# Side-chain changes in a minibinder against L-seryl-tRNA(Sec) selenium transferase

A phenylalanine on a short strand, with an isoleucine and a proline close by, marked the binding site on L-seryl-tRNA(Sec) selenium transferase from a Nitrospirota bacterium. The binder was a three-helix design of 63 residues. All structures and binding outcomes described here came from computational prediction, and none was measured.

Target sequence, possibly a single domain of the enzyme: MMEYLDEDRAVENIPTLKMLLQKPEKIRERAKKIALLLKRKVKAAKIELTEDTSKSGGGSLPEIEFPTYAVLISPDNISVNDLEERLRKGAPSIVARIKDNALLLDARTIREDEIGSLVKGVHAALY

Starting binder: SRAERKARLLARGERILARLRRGGSERAEAMRELLEVLIQFFRENDNDPRMIDAFERQLRKLQ

The predicted pose of the binder on its target:
């Protein structure tokens, strides 16, 4: 279950041990795949890979931080706040963090079978 | 076997997560126990120093 879904489903976003214990190299490869697909489909933004920390969802485990790999999106033609809002209000809803004036997608929380719709959603938000 | 030890460690982790979700007076001890499970898991299964270092730092903060 990806954390970019609607926040009103917080109970459904409580992480499983399996999600928390994903192998870091699998998370890195997923982040690279997402970045590659975004770079191919989206020219109106700068796409970067970065290391960051995942947080457990909601209030369940607010104090445990998990090293992760993430994709940063820096839009060329709209503000980062506008991009965040468009993603949150889109279908499917994509909930992401803003960090250092870029939008951050945490690859730990994105399932392989969700990558296609995520890329389409980002494209739709920028075009 | 190694698979059996991994399964037991994961089962312990799930029980600790259930305790944390319920809340209560044992939250600090459950957090410590969970961090210990995470450290052990990565030492035995993935050997990723980034993960281990991060969990050890967090465990020290709970002293």
């Amino acid at each position: 279950m990806m954390e970019y879904l609607d926040e009103d489903r917080a109970v459904e976003n409580i992480p499983t041990l399996k999600m928390l214990l994903q192998k870091p190299e699998k998370i890195r490869e997923r982040a690279k795949k997402i970045a590659l697909l975004l770079k191919r489909k989206v020219k109106a933004a700068k796409i970067e890979l970065t290391e960051d920390t995942s947080k457990s969802g909601g209030g369940s485990l607010p104090e445990i931080e998990f090293p992760t790999y993430a994709v940063l999106i820096s839009p060329d033609n709209i503000s980062v706040n506008d991009l965040e809002e468009r993603l949150r209000k889109g279908a499917p809803s994509i909930v992401a963090r803003i960090k250092d004036n870029a939008l951050l997608l945490d690859a730990r929380t994105i399932r392989e079978d969700e990558i296609g719709s995520l890329v389409k959603g980002v494209h739709a938000a920028l075009y | 076997s190694r698979a059996e030890r991994k399964a037991r460690l994961l089962a312990r982790g799930e029980r600790i997560l259930a305790r944390l979700r319920r809340g209560g007076s044992e939250r600090a001890e459950a957090m410590r126990e969970l961090l210990e499970v995470l450290i052990q898991f990565f030492r035995e299964n993935d050997n990723d120093p980034r993960m281990i270092d991060a969990f050890e730092r967090q465990l020290r903060k709970l002293q």

That phenylalanine, target Phe66, lay against binder Leu38 and Phe55. Around it, binder helix 1 met target Ile14, Leu17 and Leu61, helix 2 met target Leu21, Glu63 and Ile64, and helix 3 followed the strand through target Glu65 and Pro67. Each mutant was built from and compared with the parent sequence, meaning the best design up to that point.

## E26S, M51R and Q58F

Introduced into this binder, E26S, M51R and Q58F were a large setback for predicted binding and were not kept. In the parent sequence, binder Met51 rested on target Pro24 and Pro67, binder Gln58 hydrogen-bonded to the backbone of target Glu65, and binder Glu26 had no lasting target contact. The mutant could not be placed reliably on the target. A charge between the prolines or the loss of the hydrogen-bonding amide could each have been responsible.

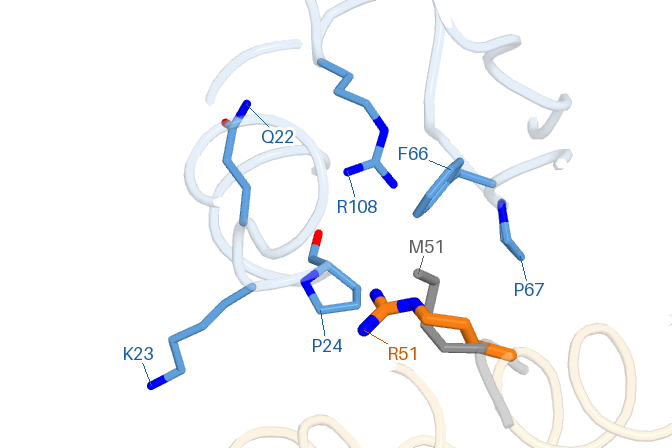
M51R laid onto the earlier pose, with the old side chain gray, the new one orange, and target residues including Pro24, Phe66 and Pro67 blue. Each close-up shows one of several predicted models, with close polar atoms joined by dashes; the description keeps to bonds found in a majority of the models.

## M51V and F55L

The M51V and F55L changes seemed to hurt predicted binding, so the parent sequence stood. Both made helix 3 side chains smaller. Binder Val51 still touched target Pro67 but no longer reached Pro24, while binder Leu55 stayed on target Phe66 and binder Leu38 picked up target Leu20. The shorter reach at position 51 was a plausible cause, though losing the ring at 55 may also have mattered.

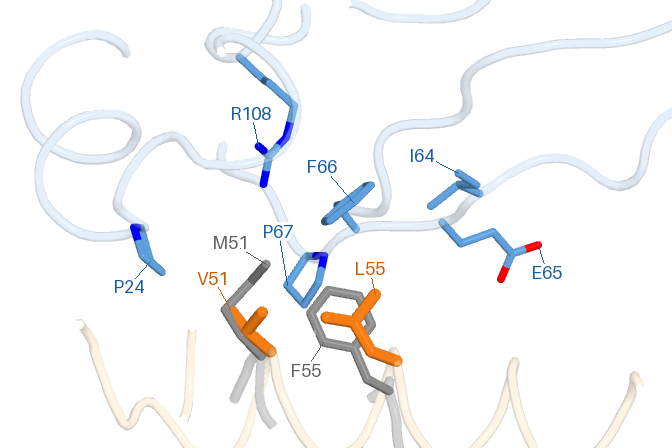
M51V and F55L near target Pro24, Ile64, Phe66 and Pro67.

## L34I

L34I pushed predicted binding sharply downward and was dropped. Binder Leu34, in helix 2, had leaned on target Ile64, and the mutant had no dependable pose. Isoleucine has the same volume as leucine but branches next to the backbone, so this position was probably sensitive to shape.

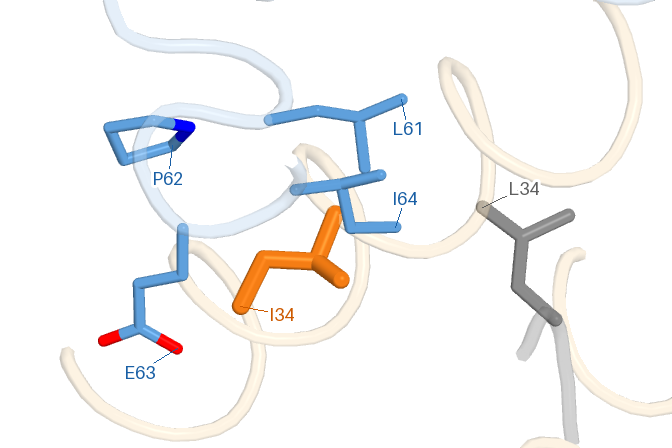
L34I laid onto the earlier pose, beside target Leu61, Pro62, Glu63 and Ile64.

## L34F, D48E and R50I

The thing to know about L34F, D48E and R50I is that together they strengthened the modelled interaction, and all were carried forward. Binder Phe34 kept target Ile64 and also reached target Leu17 and Leu20, spanning the hydrophobic surface between loop and helix. Binder Glu48 touched target Pro24, as the aspartate had.

Binder Ile50 kept target Pro67 but gave up the arginine's salt bridge to target Glu51 and its hydrogen bonds to Tyr69 and the Thr68 backbone. Those polar links were dispensable in this combination. Wider nonpolar coverage may have outweighed their loss, but no change was tested alone.

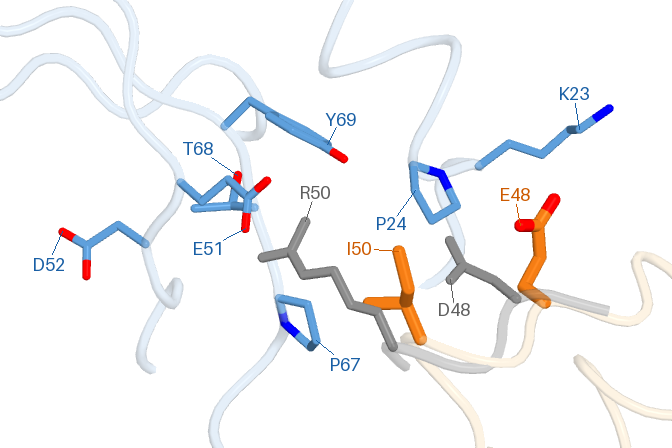
R50I and D48E near target Pro24, Glu51, Pro67 and Tyr69.

## R21N, L35E and E48L

For the mutant with R21N, L35E and E48L, predicted affinity was far lower than for the parent sequence, which was retained. Binder Arg21 had touched target Ile14 and hydrogen-bonded to the Pro15 backbone, binder Leu35 had covered target Ile64, and binder Glu48 had met target Pro24. No convincing complex emerged. A carboxylate facing target Ile64 was a likely liability, although shortening binder Arg21 could also have contributed.

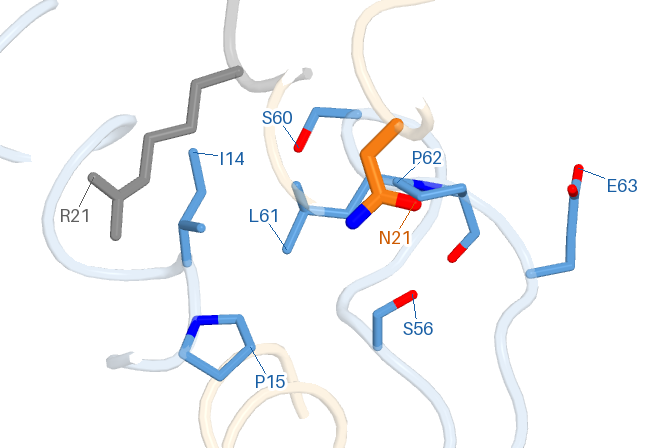
R21N laid onto the earlier pose, near target Ile14, Pro15, Ser60 and Leu61.

## E14L and M31N

Introduced together, E14L and M31N were an improvement for predicted binding and joined the parent sequence. In helix 1, binder Glu14 had touched only target Leu17, whereas Leu14 also met target Ala10, Asn13 and Ile14, a largely nonpolar patch suited to leucine. In helix 2, binder Asn31 traded the methionine's contact with target Pro62 for a hydrogen bond to the Glu63 backbone. Binder Leu17 also gained target Asn13 and Pro62. Either change, or both, could have supplied the benefit.

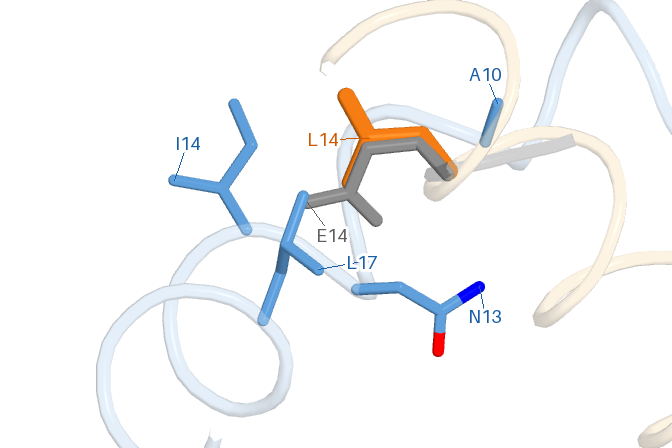
E14L with the old binder laid onto the new pose, beside target Ala10, Asn13, Ile14 and Leu17.

## A18K

The A18K change seemed to do next to nothing for predicted binding and was not adopted. Binder Ala18, in helix 1, had sat against target Ala10, while the lysine only grazed target Asn13. The position probably lay at the rim, where a long charged side chain could turn toward solvent.

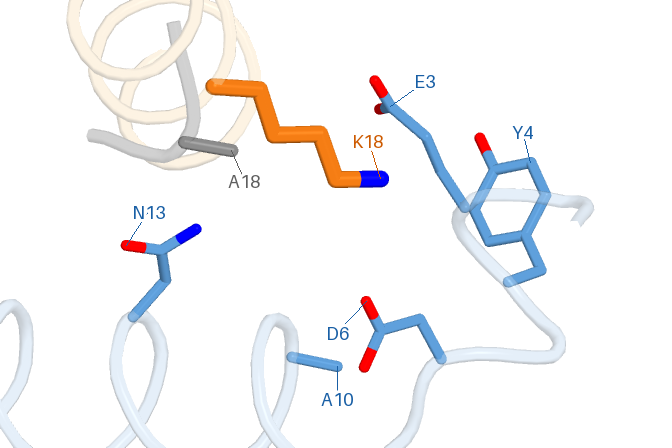
A18K near target Glu3, Asp6, Ala10 and Asn13.

## L17A

Basically, L17A pushed computed binding downward, and the leucine stayed. Binder Leu17 had reached from helix 1 to target Asn13, Leu17 and Pro62, but alanine held no consistent contact. Neighbouring contacts went too, including binder Leu14 with target Ile14 and binder Ala18 with target Ala10. A methyl group appeared too small to fill the space between the target's helix and loop.

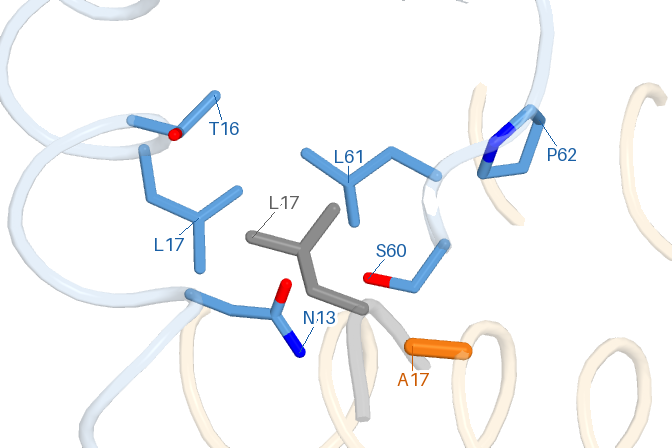
L17A among target Asn13, Leu17, Leu61 and Pro62.

## M51S

The main point about M51S is that it greatly weakened the predicted interaction, so it was discarded. Binder Met51 had bridged target Pro24 and Pro67, and with serine the binder found no trustworthy placement. This single change showed that position 51 mattered in its own right. Together with the arginine and valine mutants, it suggested that the proline rings needed a partner both long and nonpolar.

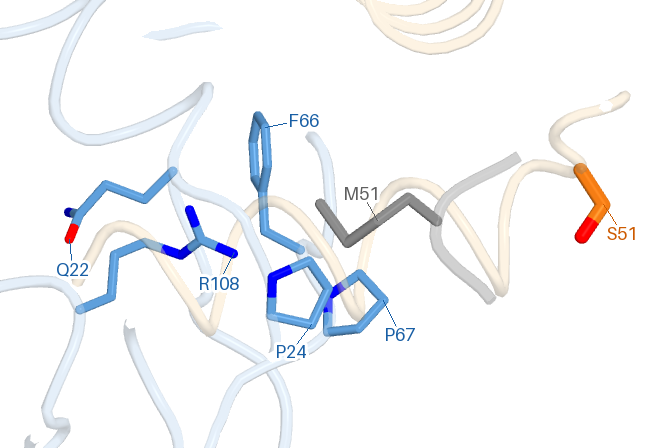
M51S laid onto the earlier pose, near target Pro24, Phe66 and Pro67.

## L17Y, R27K and F55Y

With L17Y, R27K and F55Y, expected affinity was lower than for the parent sequence, and none was kept. Binder Tyr17 held target Asn13 and Pro62 but exchanged target Leu17 for Thr16 and Leu61. Binder Lys27 preserved the hydrogen bond to the target Gly59 backbone but lost target Glu63, as did binder Asn31. Binder Tyr55 touched the same residues as the phenylalanine. Looser packing on target Glu63, or hydroxyl groups in nonpolar surroundings, might have explained the decline.

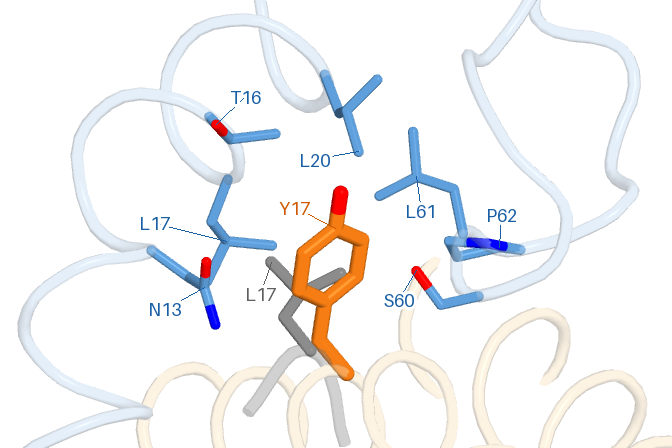
L17Y among target Asn13, Thr16, Leu17, Leu61 and Pro62.

## N31M and Q58Y

In this binder, N31M and Q58Y were a major setback for modelled binding and were set aside. The restored binder Met31 touched target Pro62 and Ile64 but could not replace the asparagine's hydrogen bond to the Glu63 backbone. Binder Tyr58 bonded to that backbone instead, leaving the glutamine's partner, target Glu65. Binder Arg27 also lost its bond to target Gly59. The amides probably matched this stretch of backbone better, though their separate contributions were unresolved.

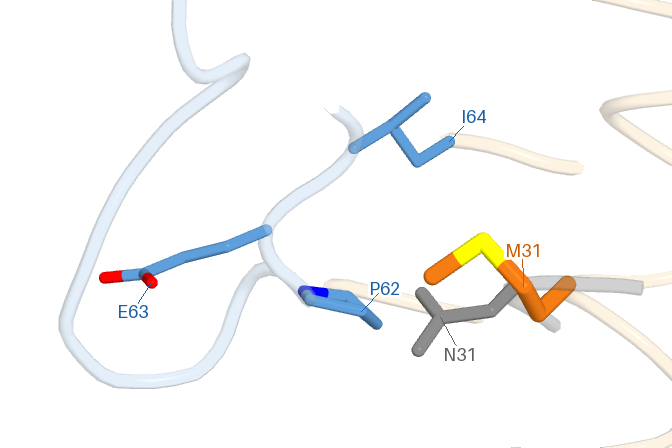
N31M beside target Pro62, Glu63 and Ile64.

## L17I

The L17I change seemed to help predicted binding and was carried forward. Binder Ile17 kept target Asn13 and met target Leu61 in place of Leu17 and Pro62. Elsewhere, binder Phe34 and Leu38 lost target Ile64, and binder Leu20 lost target Ser60. The gain belonged to this change alone, but the contacts did not readily explain it.

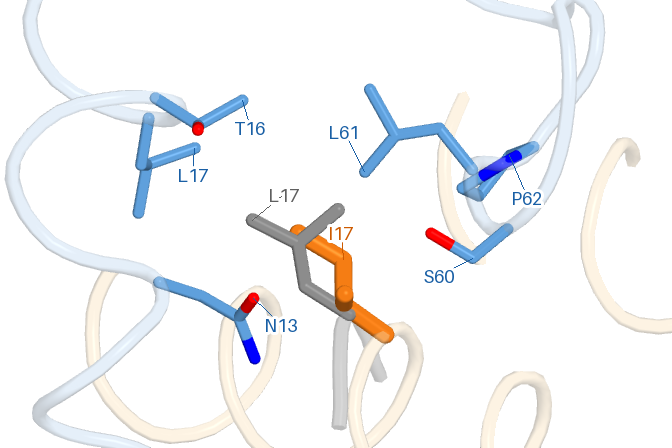
L17I among target Asn13, Leu17, Leu61 and Pro62.

## L14E, L20Y and Q58F

Together, L14E, L20Y and Q58F drove predicted binding steeply downward, leaving the parent sequence in place. Back as glutamate, binder position 14 lost target Asn13 and Ile14 and kept only Leu17. Binder Tyr20 held target Leu61 and Pro62 and added Gly59. Binder Phe58 lay on target Ile64, with no hydrogen bond to Glu65. Losses on both helix 1 and helix 3 may have added up.

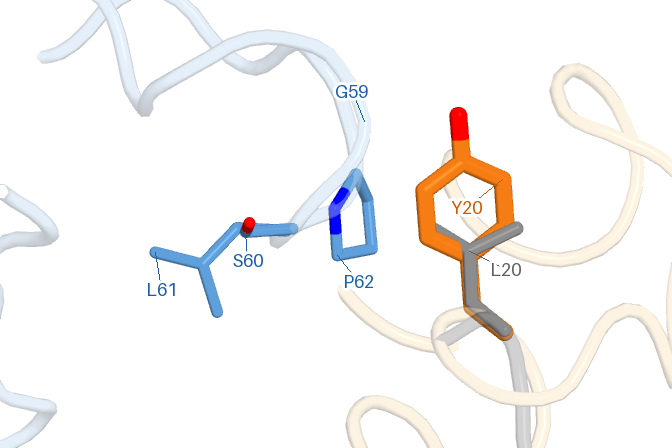
L20Y with the old binder laid onto the new pose, beside target Gly59, Ser60, Leu61 and Pro62.

## F34I, E48D and Q58Y

The thing to know about F34I, E48D and Q58Y is that they severely weakened the computed interaction and were rejected. Binder Phe34 had covered target Leu17 and Pro62, binder Glu48 had touched target Pro24, and binder Gln58 had bonded to target Glu65. The mutant's pose was too uncertain to read. Isoleucine at 34 had already been harmful alone, making it a suspect alongside the lost glutamine.

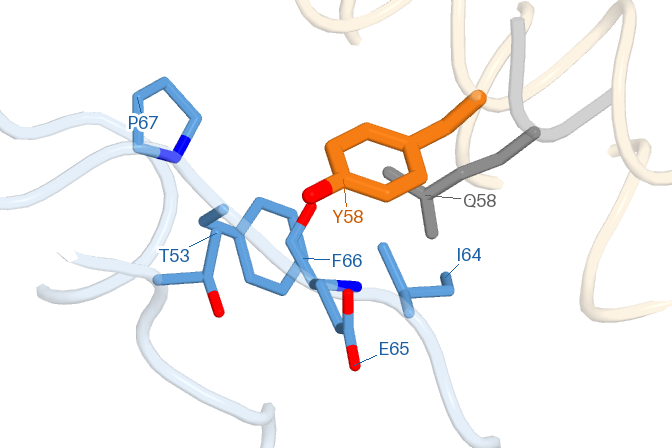
Q58Y near target Ile64, Glu65, Phe66 and Pro67.

## R15H, E48I and I50L

For the mutant with R15H, E48I and I50L, predicted affinity was higher, and it became the parent sequence. In the loop before helix 3, binder Ile48 kept target Pro24 and added Lys23. Binder Leu50 kept target Pro67 and added Pro24. Binder His15 only brushed target Glu3 and Ala10, where the arginine had made no stable contact. Fuller nonpolar cover around the prolines was the likeliest explanation, though no change was isolated.

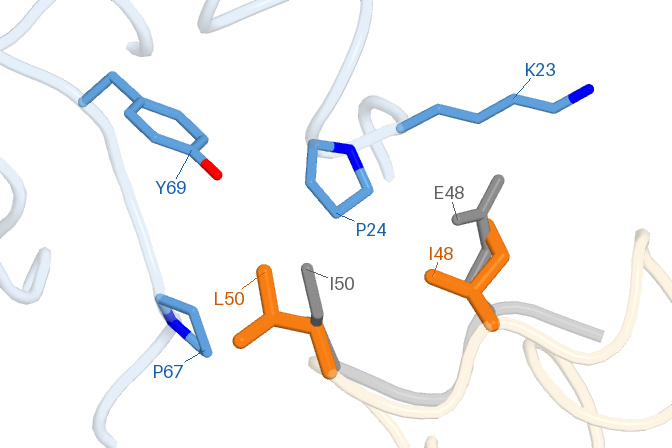
I50L and E48I near target Lys23, Pro24, Pro67 and Tyr69.

## R27P, F41Y and Q58Y

Introduced into this binder, R27P, F41Y and Q58Y were a large setback for predicted binding and were not retained. Binder Arg27 had hydrogen-bonded to the backbone of target Gly59 and Leu61 and formed a salt bridge with Glu63. Proline kept none of this. Binder Tyr41 stayed on target Leu21, while binder Tyr58 again bonded to the backbone of target Glu63 instead of Glu65. Helix 1 gained some packing, apparently too little to offset the disrupted polar contacts.

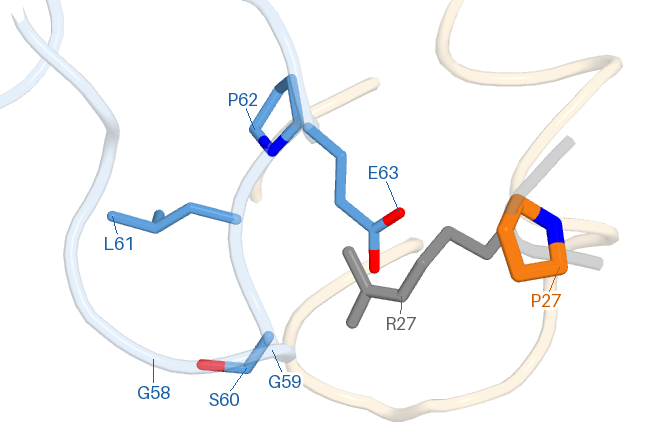
R27P beside target Gly59, Ser60, Leu61 and Glu63.

## E14L, R15H, L17I, M31N, L34F, D48I and R50L combined

The best design carried these changes relative to the start and was predicted to bind far better, with a confidently modelled interface.

Final binder: SRAERKARLLARGLHIIARLRRGGSERAEANREFLEVLIQFFRENDNIPLMIDAFERQLRKLQ

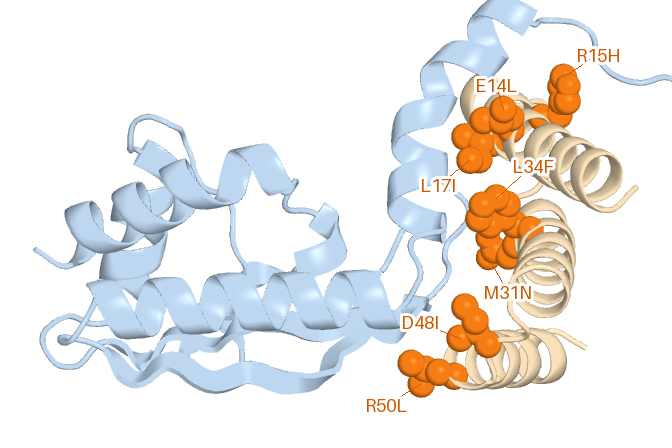
The whole final complex, with the target pale blue, the binder pale orange and the side chains that differ from the start as orange spheres.

## What this target wanted from a binder

The predictions favored broad hydrophobic coverage. Binder Leu38 and Phe55 covered target Phe66, binder Leu35 covered target Ile64, and binder Phe41 and Phe42 covered target Leu21. Target Pro24 and Pro67 were best served by a long nonpolar methionine at binder position 51, with aliphatic residues at 48 and 50. Toward the target's helix and its Leu61 loop, the favored binder residues were leucine at 14, isoleucine at 17 and phenylalanine at 34. Single changes established the sensitivity of positions 17, 34 and 51, while the other preferences rested on combined changes or contacts alone.

Along the target backbone from Gly59 to Glu65, the predictions favored hydrogen-bonding partners: binder Arg21, Arg27, Asn31 and Gln58. Every mutant with an aromatic residue at binder position 58 fared far worse, although each carried other changes. The predictions also argued against alanine at 17, isoleucine at 34 and serine at 51, and less directly against valine or arginine at 51, glutamate at 14 or 35, and proline at 27.